The target is an actinomycete protein containing an Activator of Hsp90 ATPase homologue 1/2-like C-terminal domain.

Target sequence: MEFGSIEREIYVEATPEVVFEVVSSPEHIRGWWPDEASYELAPGADGVISFGDTSERLTVVDVQPPKVFRFRWTHGPGEVAAAGNSMLVTFELSPSGAGTLLRMTETGFRERGWEAATVEQCYRDHVTGWDHFLPRIAPYAATLRLQP

The starting binder is a helical miniprotein of 77 residues: GREERDRRVIERVIRLAEEVREIAARAGLPLDVFDELIRELERARTVEEARRVLRRVAREYGADFAFGDMFKELKRH

Predicted structure:
């Protein structure tokens, strides 16, 4: 089955420090991803992101400014995020020219213990979701550079 | 007034659904979820009806993330 991971790369015309804030800060992810976000930016911190009336729990796993931000999400109410009950998202940043190469990886689909059809459905949902939201990162980062 | 504002909001959500459909099409993914969503949204007369459609279709097809931007748009109104 080819539905084991999602990998995307985006070039952003901003420094790694700016891009790191854009992808990791609850304040700034509201500019390209959820409309509400509440979590501390520290390993082990648990929080919530929301899309209108719907919400997802989020647990911060790794924070290495300005290079790495990693979190788990999609685990259920009352669950402690771990392999098998959540997806793992990794943002990796490296300098590239005057900007930043941002790599996003999401894993954990096969570990959910779901039937193959459910894994495929979730994977397709996430492919479409990331392809819709990730392209907003660069325009959002650009607004931060232009603000007085 | 409010009926016209609701219709304009719903039209924006339909455009978002069409955008997400195109993304799925480029990826070679099934499109029936988006076709059903758009058909149902075209019948919705209020923002609340559109929210109900969005939730139902998202649940039926497991499309919560793909529909995220539409959930956000309907919350604003």

The site combines a helical stretch of the target, from Q121 to R136, with neighbouring strands and loops carrying W33 to E36, F51 to T54, and W73. All structures and outcomes here are predictions from a model, plausible but untested by experiment. Each design edits the binder and is compared with the parent sequence, the best one up to that point.

The first design combines F65->Y, A66->V and F71->K, and is predicted to bind far more weakly than the parent sequence. The model cannot place it reliably. In the parent, F65 nestles among the target's W33, W73, H126, G129, W130 and F133, A66 lies against target T128, and F71 covers target F51 and T54. An added hydroxyl, a branched side chain or a charge could each disturb these contacts, so the blame cannot be assigned.

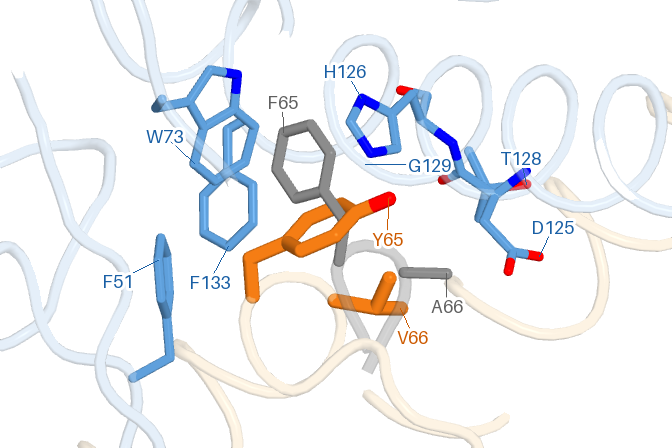
F65->Y and A66->V near target W73, D125, T128 and F133, with old side chains gray, new ones orange and target residues blue. Here and below, any dashes link polar atoms that lie close in one sampled model; the description keeps to bonds found in a majority of the models.

For the Y61->E variant, binding probably stays about the same. This helix 3 position hydrogen-bonds to target Q121 through its backbone, which glutamate does just as tyrosine did. A salt bridge from binder K75 to target E36 disappears at no apparent cost.

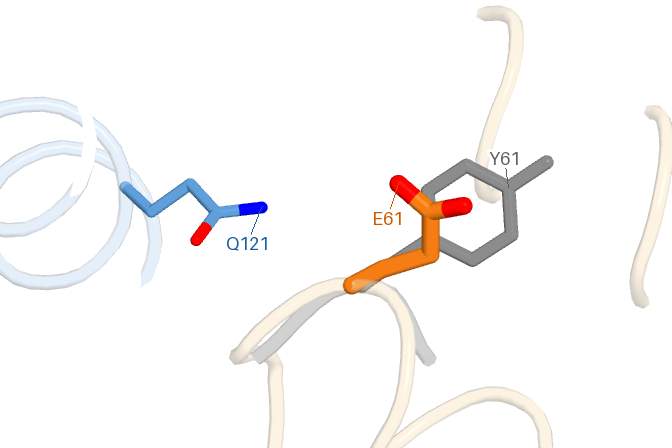
Y61->E beside target Q121.

F71->E probably impairs binding severely. Phenylalanine in helix 4 rests on target F51 and T54, whereas glutamate only grazes them and G52. A carboxylate is likely a poor partner for an aromatic ring, especially with the target's acidic D53 nearby. The bridge from binder K75 to target E36 also goes, but the previous design tolerated that.

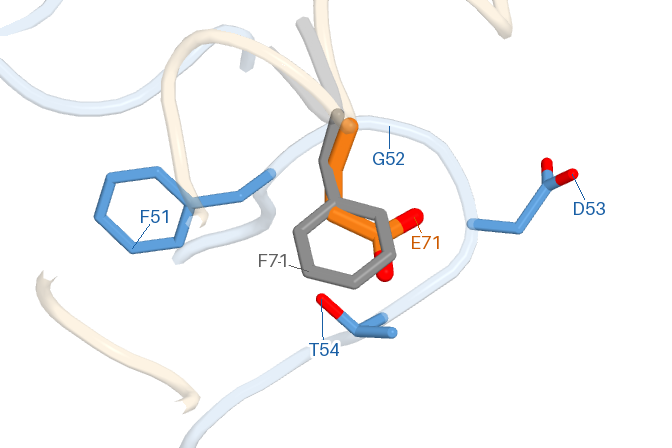
F71->E with target F51, G52, D53 and T54.

The D64->M variant is predicted to bind more strongly than the parent sequence. Aspartate in this loop only brushes target D125, an acid beside an acid, while methionine reaches target T54. Removing the like charge and adding a nonpolar contact may both help, even though binder K75 again loses target E36. M64 is carried forward.

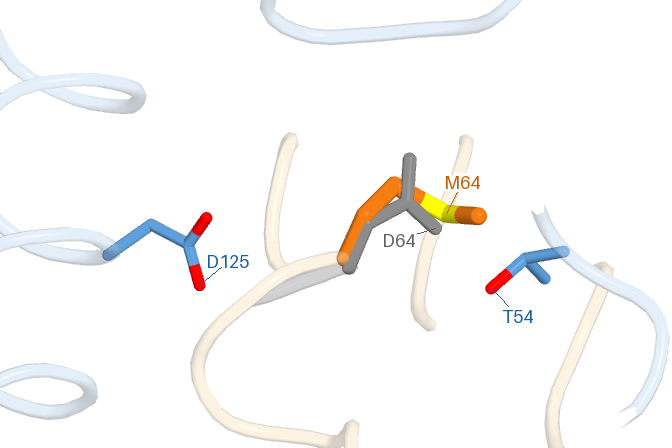
D64->M with target T54 and D125.

With R51->Q, G68->M and K75->L together, binding probably deteriorates sharply, and no dependable complex emerges. In the parent, R51 skims target D53, G68 sits just off target F51 and F133, and K75 lies on target G52. Methionine may be too large for the space over the glycine, or removing positive charge near an acidic patch may hurt. This design cannot separate the two ideas.

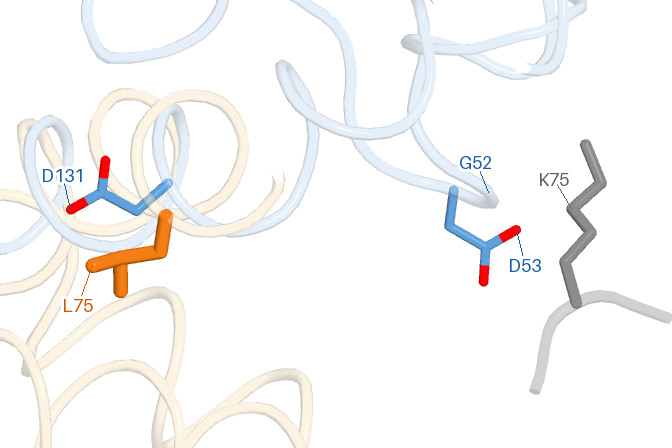
K75->L, laid onto the parent's pose, with target G52, D53 and D131.

F71->N probably impairs binding. In this parent the ring leans on target T54, and asparagine meets target F51 instead. A small polar amide presumably cannot replace the ring's broad surface, though it costs less here than the charged glutamate did earlier.

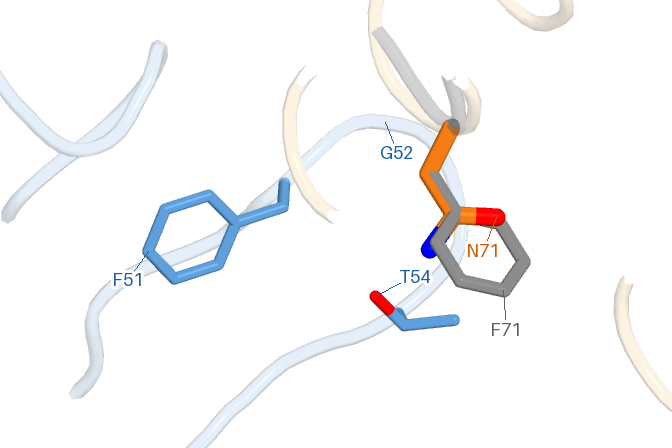
F71->N with target F51, G52 and T54.

The I23->V variant is expected to show stronger binding than the parent sequence. Both side chains reach from helix 1 to target T128, D131 and H132, so the contacts do not explain the gain. Valine, shorter by one carbon, may simply fit more comfortably against the target's helix. V23 joins the parent sequence.

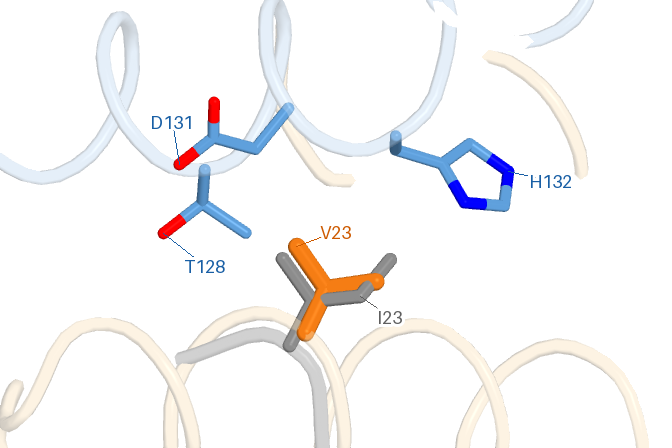
I23->V against target T128, D131 and H132.

For the E11->R variant, binding probably persists unchanged. Neither residue at this helix 1 position makes lasting contact with the target, which is likely why even a charge reversal passes unnoticed.

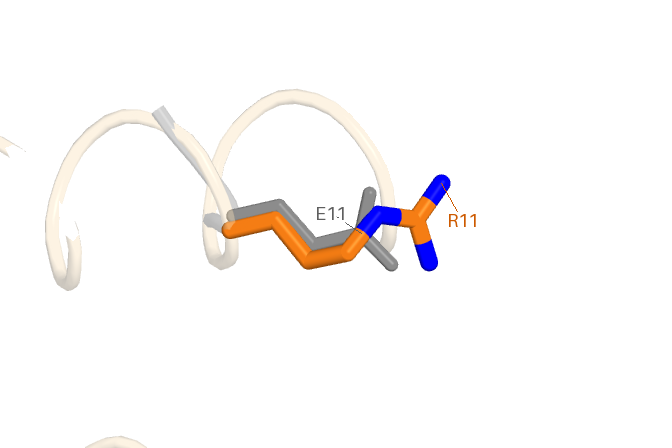
E11->R, with no target residue close enough to draw.

Combining E11->R, E42->R and R59->E probably makes little difference to binding. These positions, in helices 1, 2 and 3, stay clear of the target before and after. A backbone hydrogen bond appears between binder G62 and target H75, with no evident benefit.

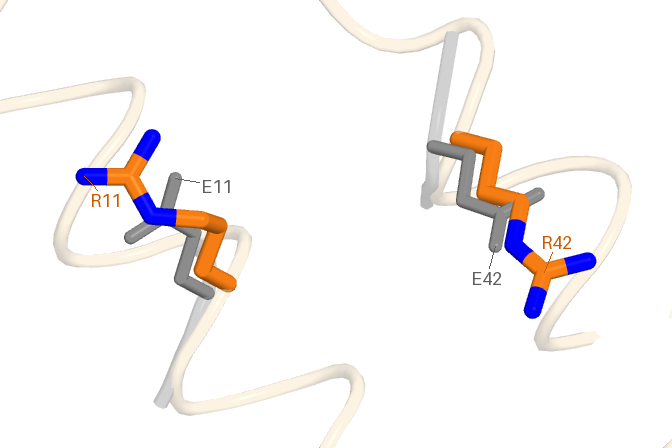
E11->R and E42->R, with no target residue within drawing range.

The variant with V9->A, R59->E and M64->Y is predicted to bind more strongly than the parent sequence. Only position 64 touches the target, with tyrosine taking over methionine's place on T54. Elsewhere, binder E19 gains contact with target H132, binder K75 pairs with target D35, and the backbone of binder R76 bonds to target D53, while binder R55 loses its salt bridge to D53. The broader ring is a plausible contributor, but no design isolates it. All three edits are carried forward.

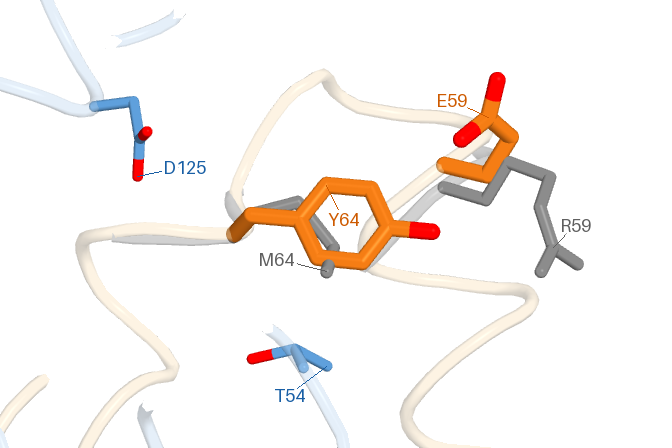
M64->Y and R59->E, with target T54 and D125.

For the design with V20->N, P30->G and D69->Y, binding probably deteriorates greatly, and the model finds no convincing arrangement. The parent sets V20 against target H132 and P30 against target R124. Its D69 hydrogen-bonds to target H132, touches F133 and forms a salt bridge with R136. Tyrosine cannot supply that charge, asparagine makes a nonpolar contact polar, and glycine loosens a loop. Any of these could be responsible.

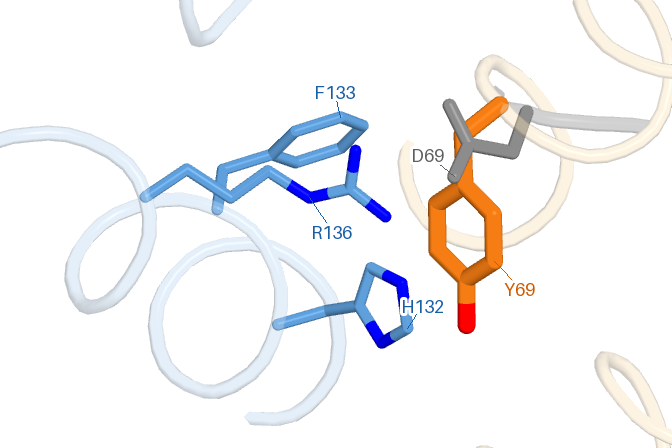
D69->Y with target H132, F133 and R136.

P30->N, F65->M and R76->K together probably impair binding. Methionine keeps the same target neighbours as F65, but N30 lets go of target R124, and K76 gives up arginine's interactions with target D53, including a salt bridge. Binder K72 also slips from target W33, P34 and F51. The cost may come from these losses or from methionine filling the pocket less well than a ring.

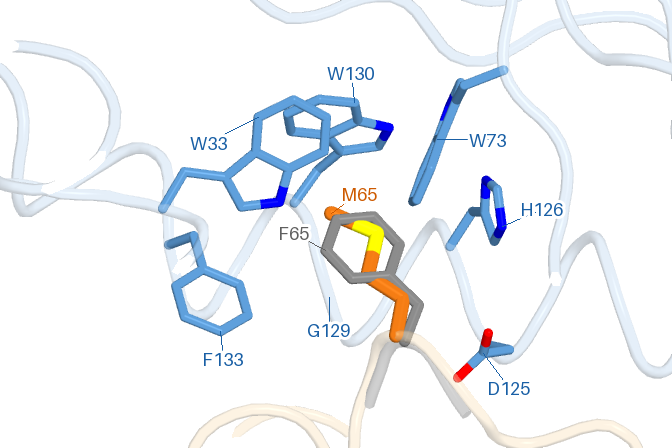
F65->M among target W33, W73, H126, W130 and F133.

The Y61->R variant is expected to bind on par with the parent sequence. Tyrosine and arginine each make only glancing contact with target Q121. With glutamate also tolerated earlier, this side chain seems to matter little.

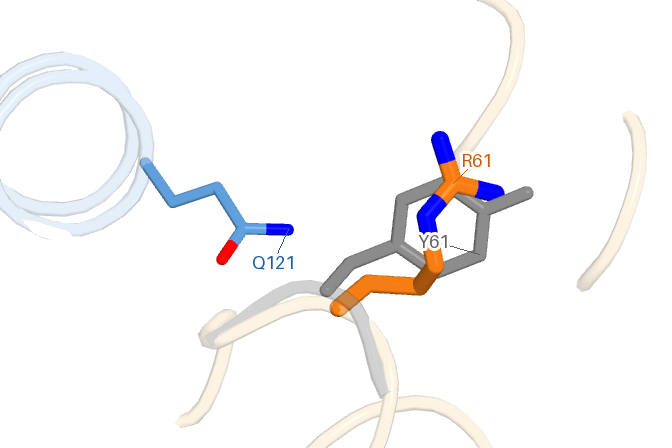
Y61->R near target Q121.

For the K72->R variant, binding probably holds steady. Lysine in helix 4 hydrogen-bonds to the backbone of target W33 and lies along P34, D35 and F51. Of these, arginine keeps only D35, and both residues sit near the like charge of target R136. Binder F71 also leaves target F51. The contacts do not explain why these losses cost so little.

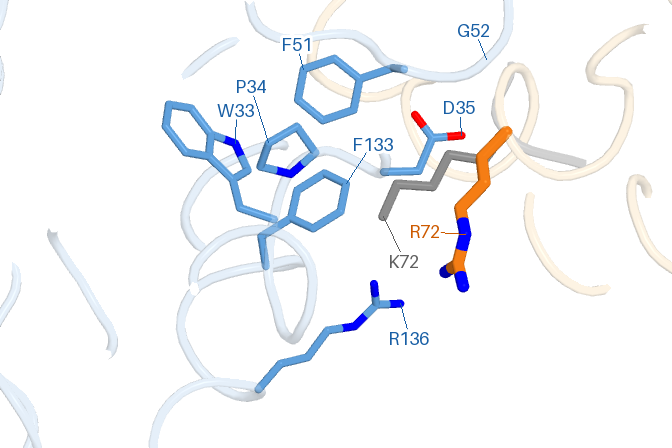
K72->R with target W33, P34, D35, F51 and R136.

G68->A probably makes no real difference to binding. The new methyl group settles onto target F51 and F133, which glycine scarcely reached, and binder D69 moves against target H132. However, binder F71 loses target F51, K72 loses target P34, and R76 loses its backbone bond to target D53. The gains and losses may cancel.

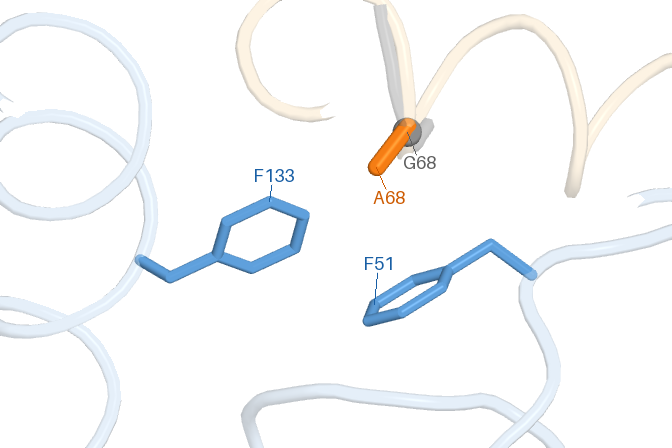
G68->A with target F51 and F133.

The L29->I variant is predicted to match the parent sequence in binding. Either isomer lays a nonpolar side chain from this loop against target R124 and V127, so the exact branching seems unimportant. Binder V23 loses contact with target T128 without a clear penalty.

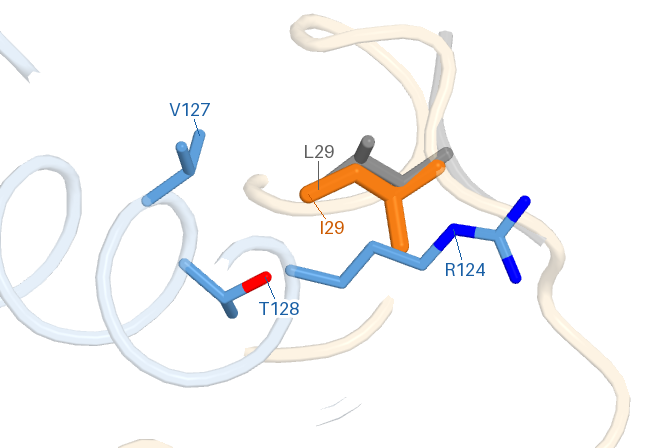
L29->I with target R124, V127 and T128.

For the E60->N variant, binding probably remains much as it was. This helix 3 position lies at the rim, hardly reaching target Q121 with either side chain, so its charge appears dispensable. Binder E19 drifts off target H132 to no obvious effect.

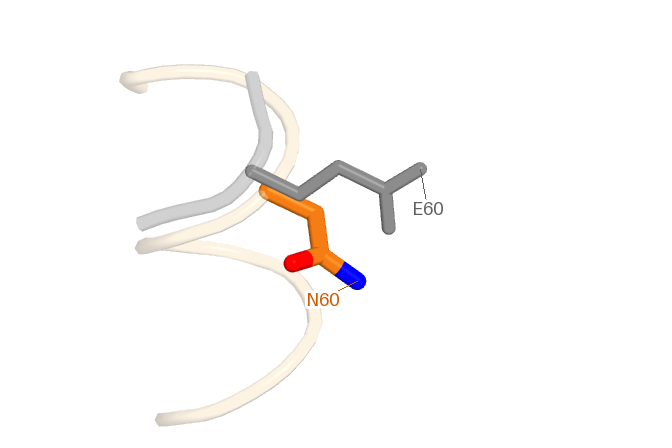
E60->N, with no target residue near enough to show.

F65->N probably impairs binding severely. Asparagine keeps the backbone hydrogen bond to target D125, still touches W73, H126 and G129, and even hydrogen-bonds to W33. It no longer reaches target W130 or F133, however, and binder R76 releases target D53 as binder R55 picks it up. The likely lesson is that a new hydrogen bond does not pay for leaving an aromatic pocket partly empty.

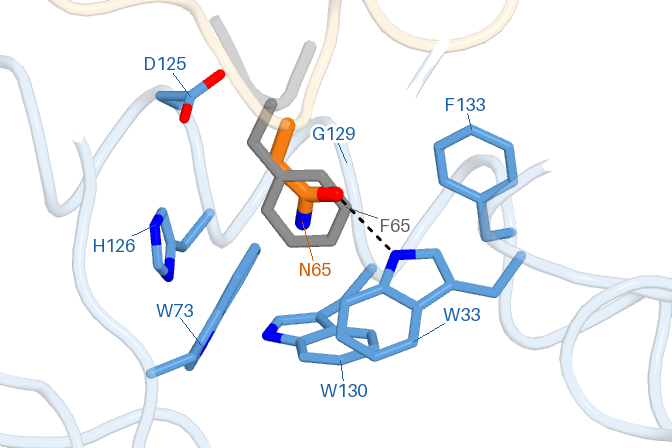
F65->N among target W33, W73, D125, W130 and F133.

The F71->Y variant is expected to bind about as well as the parent sequence. Tyrosine covers target F51 and T54 just as phenylalanine does. Set beside glutamate and asparagine, this suggests that the ring is what counts and that there is room for a hydroxyl.

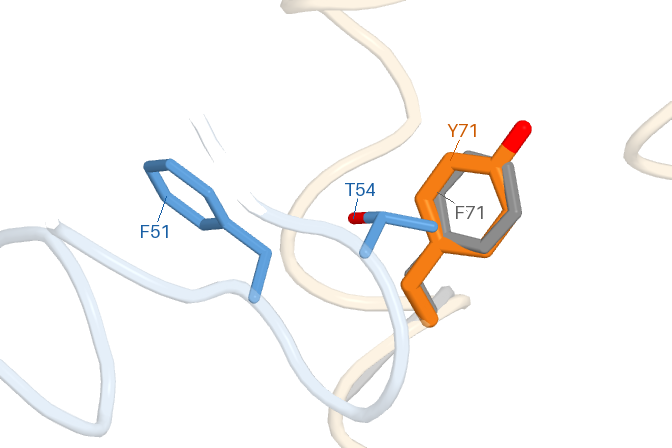
F71->Y against target F51 and T54.

The best design overall differs from the start by V9->A, I23->V, R59->E and D64->Y. It is predicted to bind far better than the starting binder, with a confidently modelled interface.

Final sequence: GREERDRRAIERVIRLAEEVREVAARAGLPLDVFDELIRELERARTVEEARRVLRRVAEEYGAYFAFGDMFKELKRH

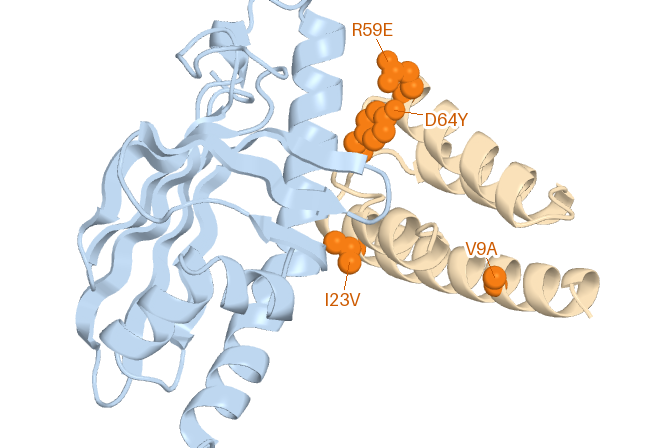
The final complex, with the target pale blue, the binder pale orange and side chains that differ from the start as orange spheres.

The predictions favor a binder built around two aromatic side chains. Phenylalanine at 65 fills the target's pocket of W33, W73, H126, W130 and F133, while the backbone at 65 and 66 bonds to target D125. Phenylalanine or tyrosine at 71 covers target F51 and T54. Beside these, position 64 does better with methionine or tyrosine on target T54 than with aspartate near target D125. Along the target's helix, valine is preferred to isoleucine at 23, and leucine or isoleucine serves at 29.

Around this core, the best design pairs D69 with target H132 and R136, and directs K72, K75 and R76 toward the target's acidic D35, E36 and D53. These are sensible to keep, as are V20 and P30, although only position 72 is edited alone, and it accepts arginine. Positions 11, 42, 59, 60 and 61 appear permissive. Above all, the predictions argue against a small polar residue at 65 and a small polar or acidic one at 71. More tentatively, since the evidence comes from combined edits, they discourage bulky side chains at 68 and 69.